Side-chain substitutions in a minibinder against a DUF4031 domain-containing protein

The starting design is a 68-residue minibinder that lays two helices across a mostly helical surface of its target, a DUF4031 domain-containing protein.

Target sequence: MILVDEPLWPGRGVLWSHLVSDVSFEELHVFAEMLGSPRRAFDRDHYDIPEYRFSSALWLGATLLPSRDLAARLRTAGLRRPKHLAPKRVPPARR

Starting design: NREREIIKEFMKNDKKLKKKLPRELKRAEAAASSSSSSSAAARAELASVERNHSIFKAFSEKFLRKLQ

Predicted starting complex, target first:
Amino acid sequence: MILVDEPLWPGRGVLWSHLVSDVSFEELHVFAEMLGSPRRAFDRDHYDIPEYRFSSALWLGATLLPSRDLAARLRTAGLRRPKHLAPKRVPPARR
Amino acid sequence: NREREIIKEFMKNDKKLKKKLPRELKRAEAAASSSSSSSAAARAELASVERNHSIFKAFSEKFLRKLQ
Repeated sequence: MILVDEPLWPGRGVLWSHLVSDVSFEELHVFAEMLGSPRRAFDRDHYDIPEYRFSSALWLGATLLPSRDLAARLRTAGLRRPKHLAPKRVPPARR
Repeated sequence: NREREIIKEFMKNDKKLKKKLPRELKRAEAAASSSSSSSAAARAELASVERNHSIFKAFSEKFLRKLQ
């Protein structure tokens, strides 16, 4: 299943979403190519998706979930690849 | 409208992948049929390319159905 969160992460003048797969990185890479996202947007276990691609991801069949649920789905699938993610991983509202 | 723009971009990317992925599959098939000490690695690469191609076909078919 391809999963996406709300575009809430600021960077380079726009808001960003995370795009993941709870099946395989292969599934994620294929979906990202269909979406038009460049491979350089891939970071260990997710793609960073700018807000202007968010509606396209949903139309192509990505499921909208909270960011913490994306991380939980990756862990359950054995696809979580953290790299010094310890600083400030808590959501603003702690959900 | 916005949906029309999404469909246009999808069709462009779908067309590109319909060209690219069969070329990659053909290359991987040729490499895997070579008799050499690296044939296990070539077969693993073929399996990966086949899986990518299968994944693409499933997504493409699903989305083309949405357009009907």

Binder helix 1 runs from target S55 and W59, past L60 and M34, to E33. Helix 2 returns alongside it, from target E26, E27 and V30 back to W59. All structures are modelled, and all effects on binding are computed from them rather than measured. Each step is compared with the working design, the best so far, and all substitutions are in the binder.

Step 1 combines N13F, S48R and I55M and is predicted to destabilize the complex greatly. Binder N13 loses the amide that hydrogen-bonds to the backbone of target M34, while the other substitutions alter helix 2 near target E26. The variant cannot be placed reliably, so the cause stays open. It is dropped.

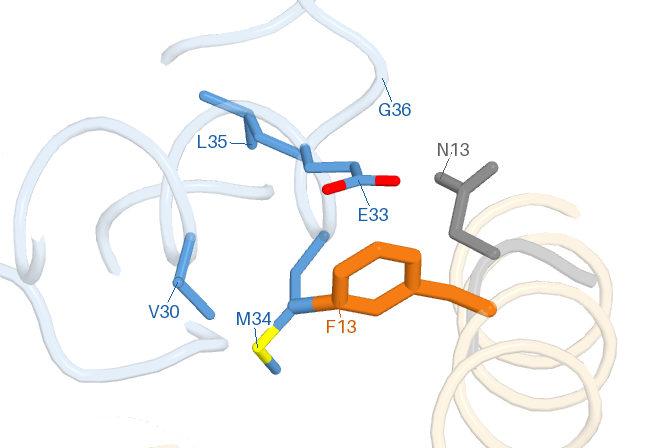
N13F beside target V30, E33, M34, L35 and G36, with the old side chain gray, the new one orange and target residues blue. These views use one predicted model apiece and draw its polar contacts as dashes; the discussion ignores those that don't recur across predictions.

In step 2, I7Y, E9N and N52D come out far behind in the prediction and are discarded. The original residues meet target W59, R53 and V30, respectively. An aspartate near target E26 might be repelled, but the variant has no dependable binding mode to examine.

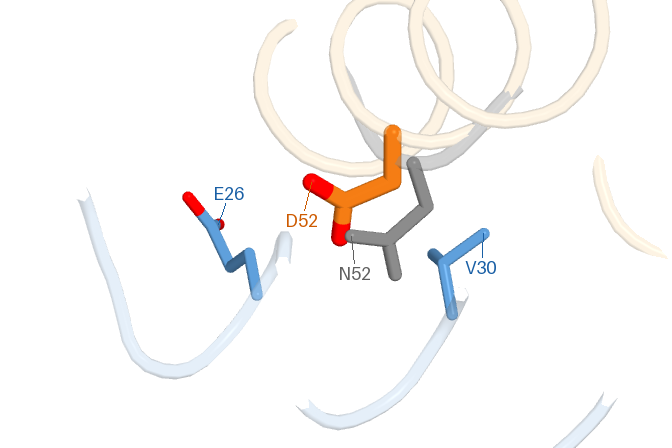
N52D laid onto the earlier pose, with target E26 and V30.

Step 3, L17N alone, is expected to reduce affinity sharply. Binder L17, in helix 1, rests against target E33 and M34, and with asparagine the binder's position becomes uncertain. A polar amide probably covers the methionine poorly. Leucine stays.

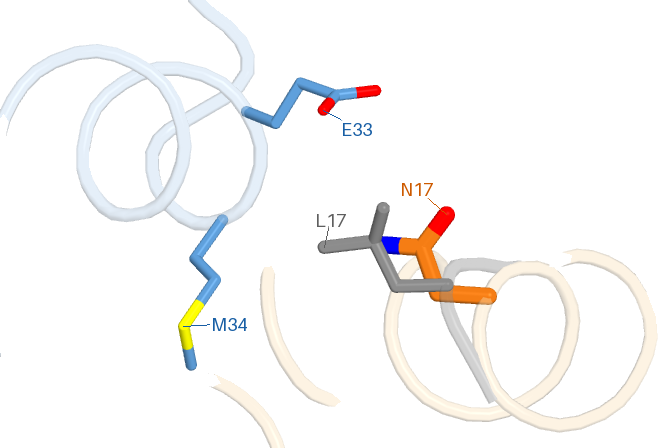
L17N laid onto the earlier pose, with target E33 and M34.

L17F and K20R, in step 4, are predicted to be strongly deleterious. The phenylalanine keeps leucine's partners and also reaches target V30, while the arginine preserves the salt bridge to target E33. These contacts do not explain the loss, though the rigid ring may fit awkwardly. The pair is rejected.

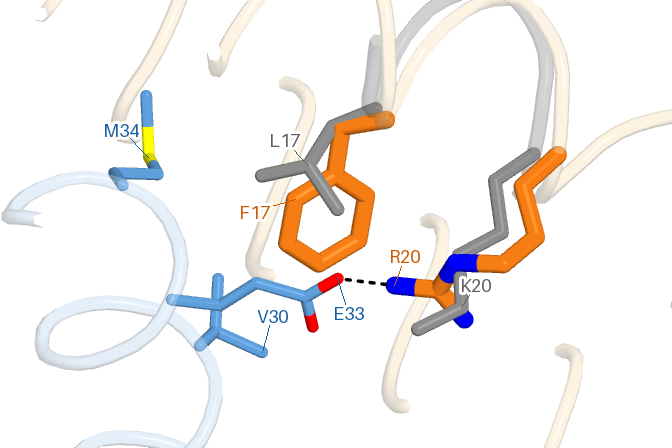
L17F and K20R with target V30, E33 and M34.

Step 5 pairs K20R with S36G and is predicted to stabilize the complex. Binder R20 maintains the salt bridge to target E33, and loop position 36 has no lasting target contact before or after. Arginine may engage the carboxylate better, or glycine may relax the loop. Both enter the working design, and the result points to L17F as the likelier problem in step 4.

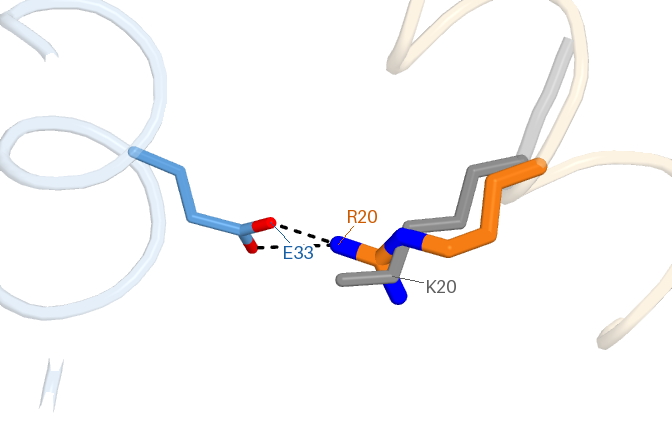
K20R with target E33.

Step 6 introduces F10D, R51K and F56L, which are predicted to be very harmful and are not kept. In the working design, binder F10 covers target M34 and L60, binder F56 also meets that methionine, and binder R51 pairs with target E26. The variant's placement is unresolved. Putting a carboxylate against nonpolar residues is one plausible cost.

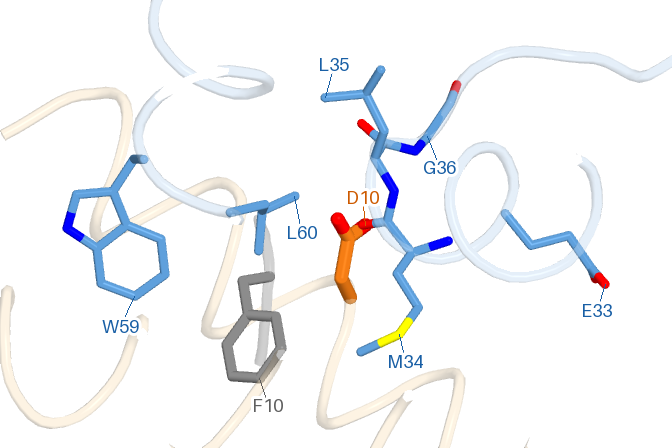
F10D laid onto the earlier pose, with target E33, M34, L35, G36, W59 and L60.

For N13M, L17W and N52Y in step 7, a large drop in affinity is expected. Binder Y52 gains a hydrogen bond to target E33, but binder M13 lacks the one to the target M34 backbone, and binder W17 leaves that methionine. The salt bridge from binder E9 to target R53 also disappears. The bulkier side chains may together shift the helices, and none is retained.

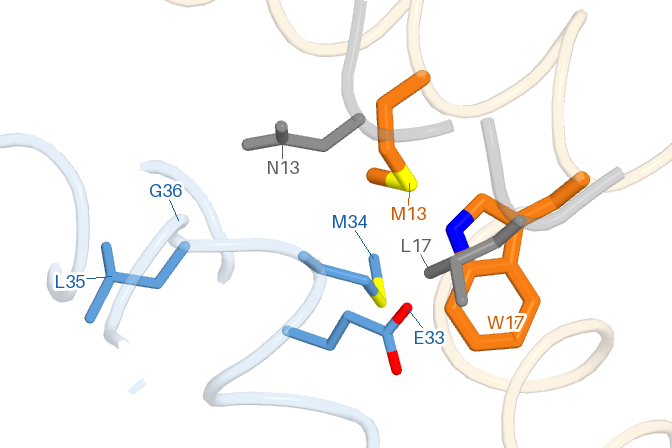
N13M and L17W with target E33, M34, L35 and G36.

Step 8, I7L, comes out behind in the prediction. Isoleucine lies against target W59, whereas leucine makes no consistent contact, and binder E3 loses its hydrogen bond to the same tryptophan. The isomers differ only in branching, so shape seems to matter at this helix 1 position. Isoleucine remains.

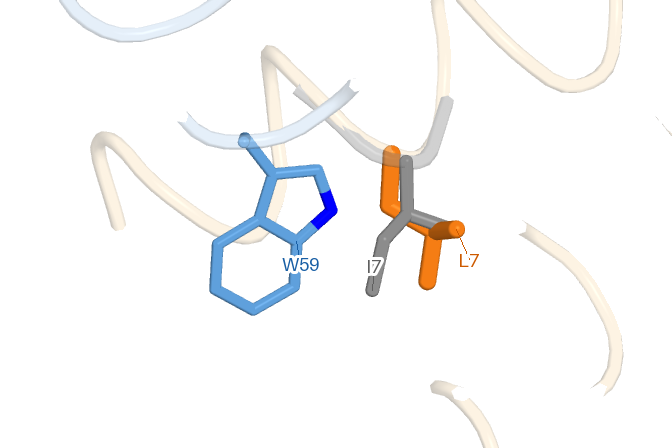
I7L with target W59.

In step 9, R2E, S48R and N52A are expected to enhance affinity. Binder R2 has no stable contact in the working design, whereas E2 hydrogen-bonds to target S55. On helix 2, position 48 still only grazes target E26, and the new alanine just brushes target V30, while binder R51 loses some contact with target E26. The new hydrogen bond may contribute, but its effect is not isolated. All three carry forward.

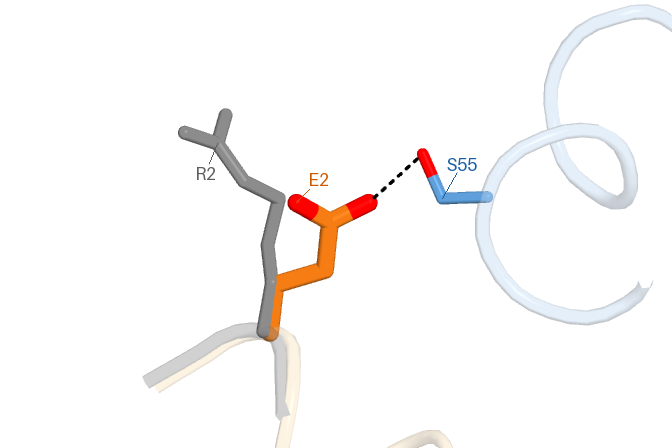
R2E with target S55.

F10V, step 10, is predicted to be beneficial and joins the working design. Phenylalanine spans target M34, W59 and L60, while valine meets only L60. Binder E3 and F63 now lean on target W59, and binder F56 reaches target V30. Some contacts lapse, including the hydrogen bond from binder K66 to the target W59 backbone. A smaller side chain that is still nonpolar may let both helices settle more favorably.

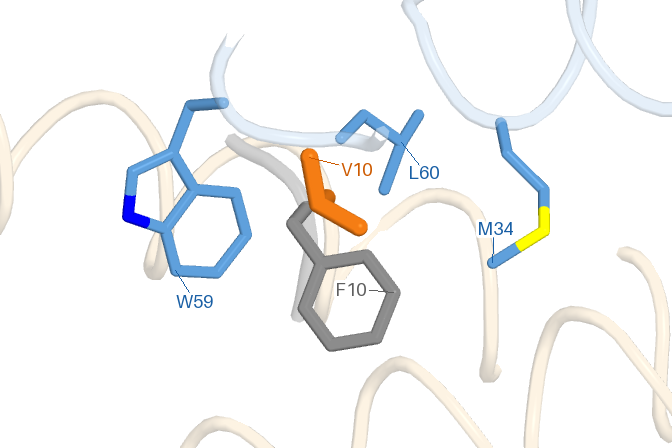
F10V with target M34, W59 and L60.

Step 11, E9I with K62R, is predicted to be neutral. Binder position 9 trades its salt bridge with target R53 for glancing contact with target M34 and L35, and binder position 62 stays disengaged. The bridge appears dispensable, but the working design is unchanged.

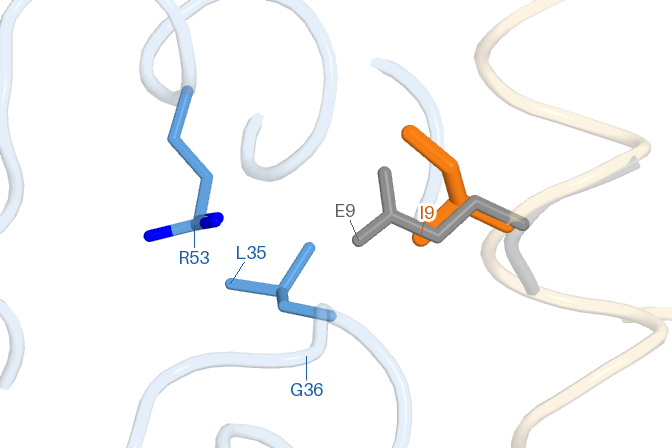
E9I with target L35, G36 and R53.

K66Y, in step 12, is predicted to destabilize the complex severely. Near the end of helix 2, tyrosine keeps lysine's contact with target W59 and adds a hydrogen bond to it. However, binder E2 and E3 lose their hydrogen bonds to target S55 and W59, and binder F56 leaves target V30. Accommodating the ring may disturb the wider interface. Lysine is kept.

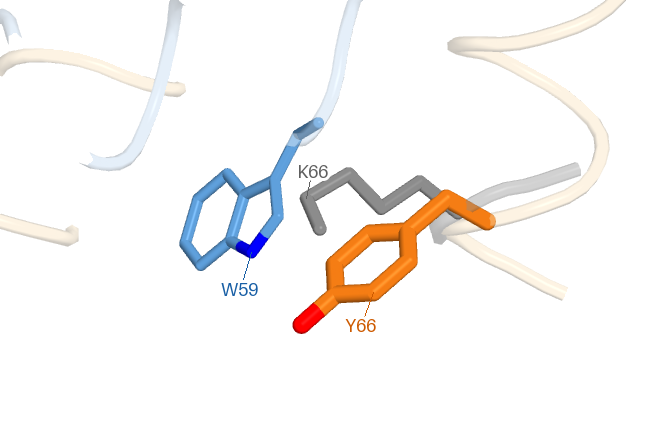
K66Y with target W59, the old binder laid onto the new pose.

In step 13, I55A and K62R come out about level in the prediction and are not adopted. Binder I55 touches target E26, E27 and V30, while alanine retains only E27. Binder R62 finds no regular partner. New contacts from binder R51 to target E26 and from binder F59 to target I2 may offset the lost surface.

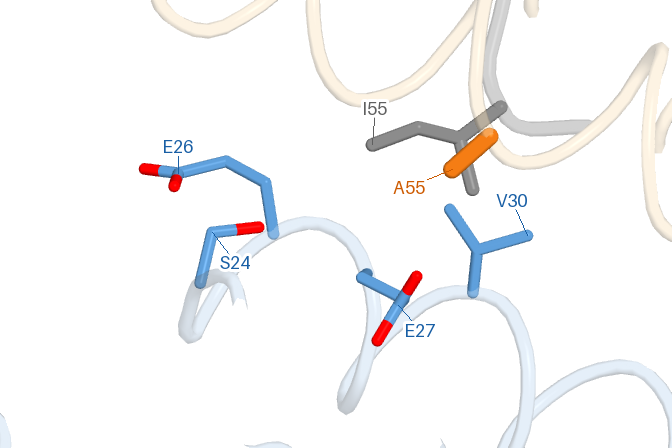
I55A with target S24, E26, E27 and V30.

Step 14 makes R48N and I55W, which are expected to reduce affinity greatly. Binder position 48 contacts target E26 either way. The tryptophan hydrogen-bonds to target E27 and reaches F31, but binder F59 loses target E27 and V30 and now meets L60. The indole may displace this neighbor, one helical turn away. Neither substitution is kept.

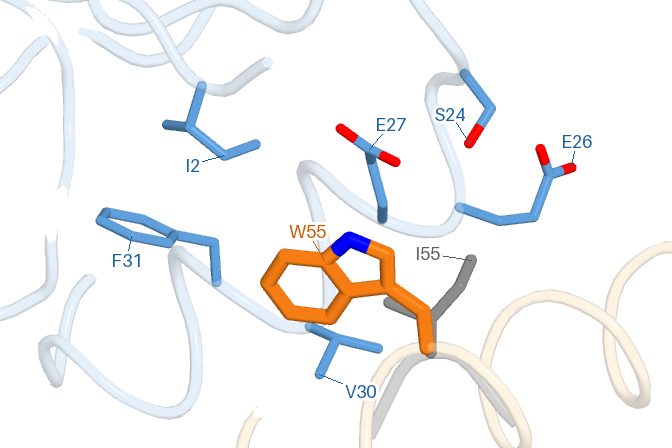
I55W with target I2, S24, E26, E27, V30 and F31.

E9Q and F63L, in step 15, are predicted to be harmless but bring no gain, so the working design stands. Glutamine gives up the salt bridge to target R53, leucine preserves the contact with target W59, and binder I6 regains target S55. An aromatic ring seems unnecessary at binder position 63.

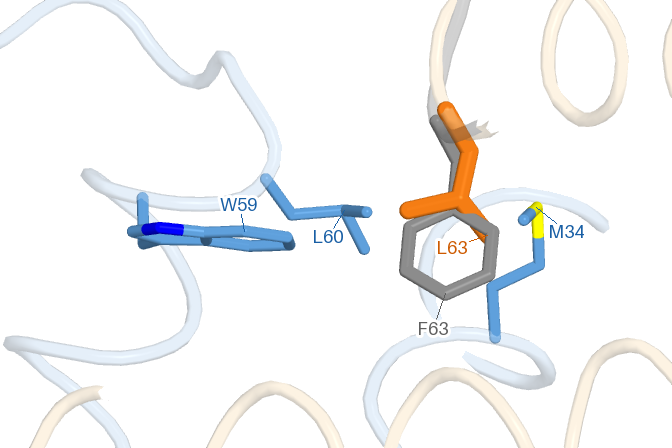
F63L with target M34, W59 and L60.

Step 16 applies E9I alone, and predicted affinity is essentially unchanged. The salt bridge to target R53 again gives way to faint contact with target M34 and L35. Such a bridge may yield little because pairing charges also costs hydration. Glutamate stays in place.

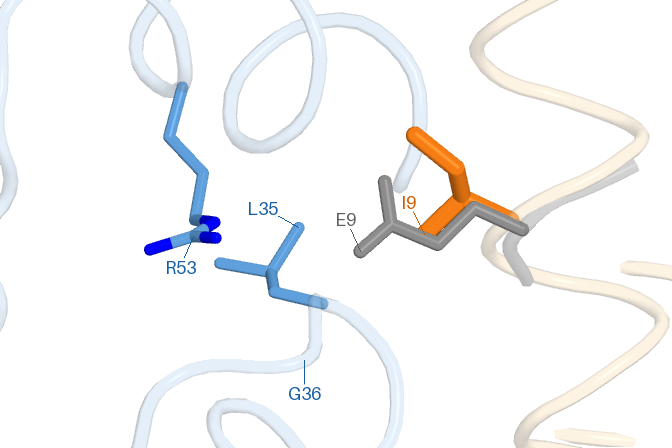
E9I with target L35, G36 and R53.

Step 17 combines K8R, I55A and K62R and is predicted to be neutral. Binder position 8 remains off the interface, and binder R62 only skims target L60 and G61. The alanine again keeps just target E27, with the same possibly compensating contacts as in step 13. The set is not carried forward.

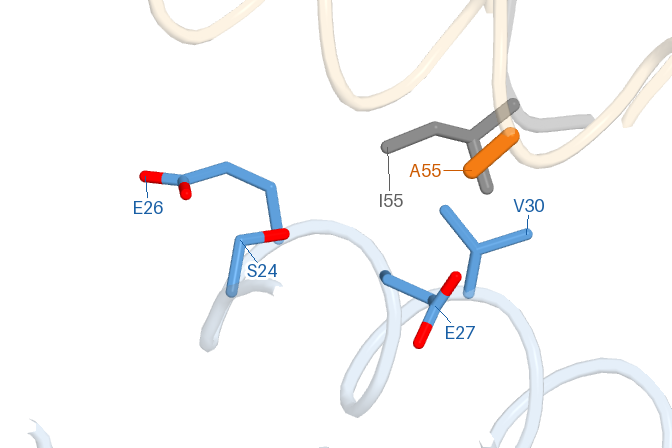
I55A with target S24, E26, E27 and V30.

The best design is the one reached in step 10, carrying R2E, F10V, K20R, S36G, S48R and N52A. It comes out far ahead of the start in the prediction, with a confidently modelled interface.

Final design: NEEREIIKEVMKNDKKLKKRLPRELKRAEAAASSSGSSSAAARAELARVERAHSIFKAFSEKFLRKLQ

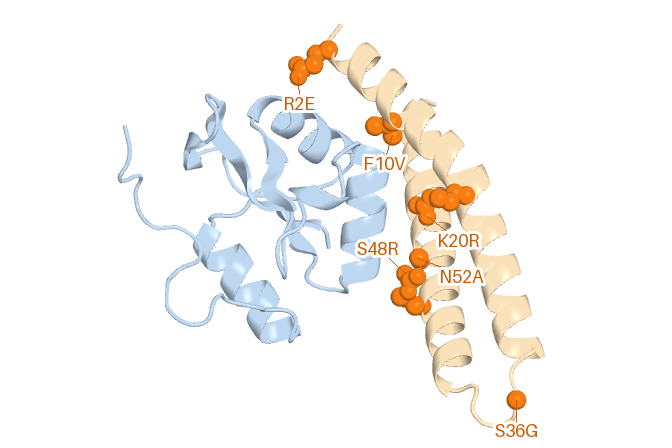
The final complex, with the target pale blue, the binder pale orange and side chains that differ from the start as orange spheres.

The predictions favor a binder that covers target V30, M34, W59 and L60 with nonpolar side chains of matching shape. On helix 1, this means isoleucines at 6 and 7 against target W59, a compact valine at 10 against target L60, and leucine at 17 against target M34. On helix 2, F56 and F59 cover target V30 and M34, although neither is varied alone. Position 63 appears to accept leucine, and position 55 alanine.

Around this patch, the favored design has polar partners: binder E2 for target S55, binder E3 for target W59, binder N13 for the target M34 backbone, and binder R20 and R51 for target E33 and E26. Their separate contributions are unresolved, while the salt bridge from binder position 9 appears optional. The predictions disfavor asparagine at binder position 17, leucine at 7 and tyrosine at 66. With less certainty, since they come with other substitutions, they also disfavor aspartate at 10 and aromatic rings at 13, 17, 52 and 55. A bulky side chain that adds a hydrogen bond seems a poor trade when established contacts are lost.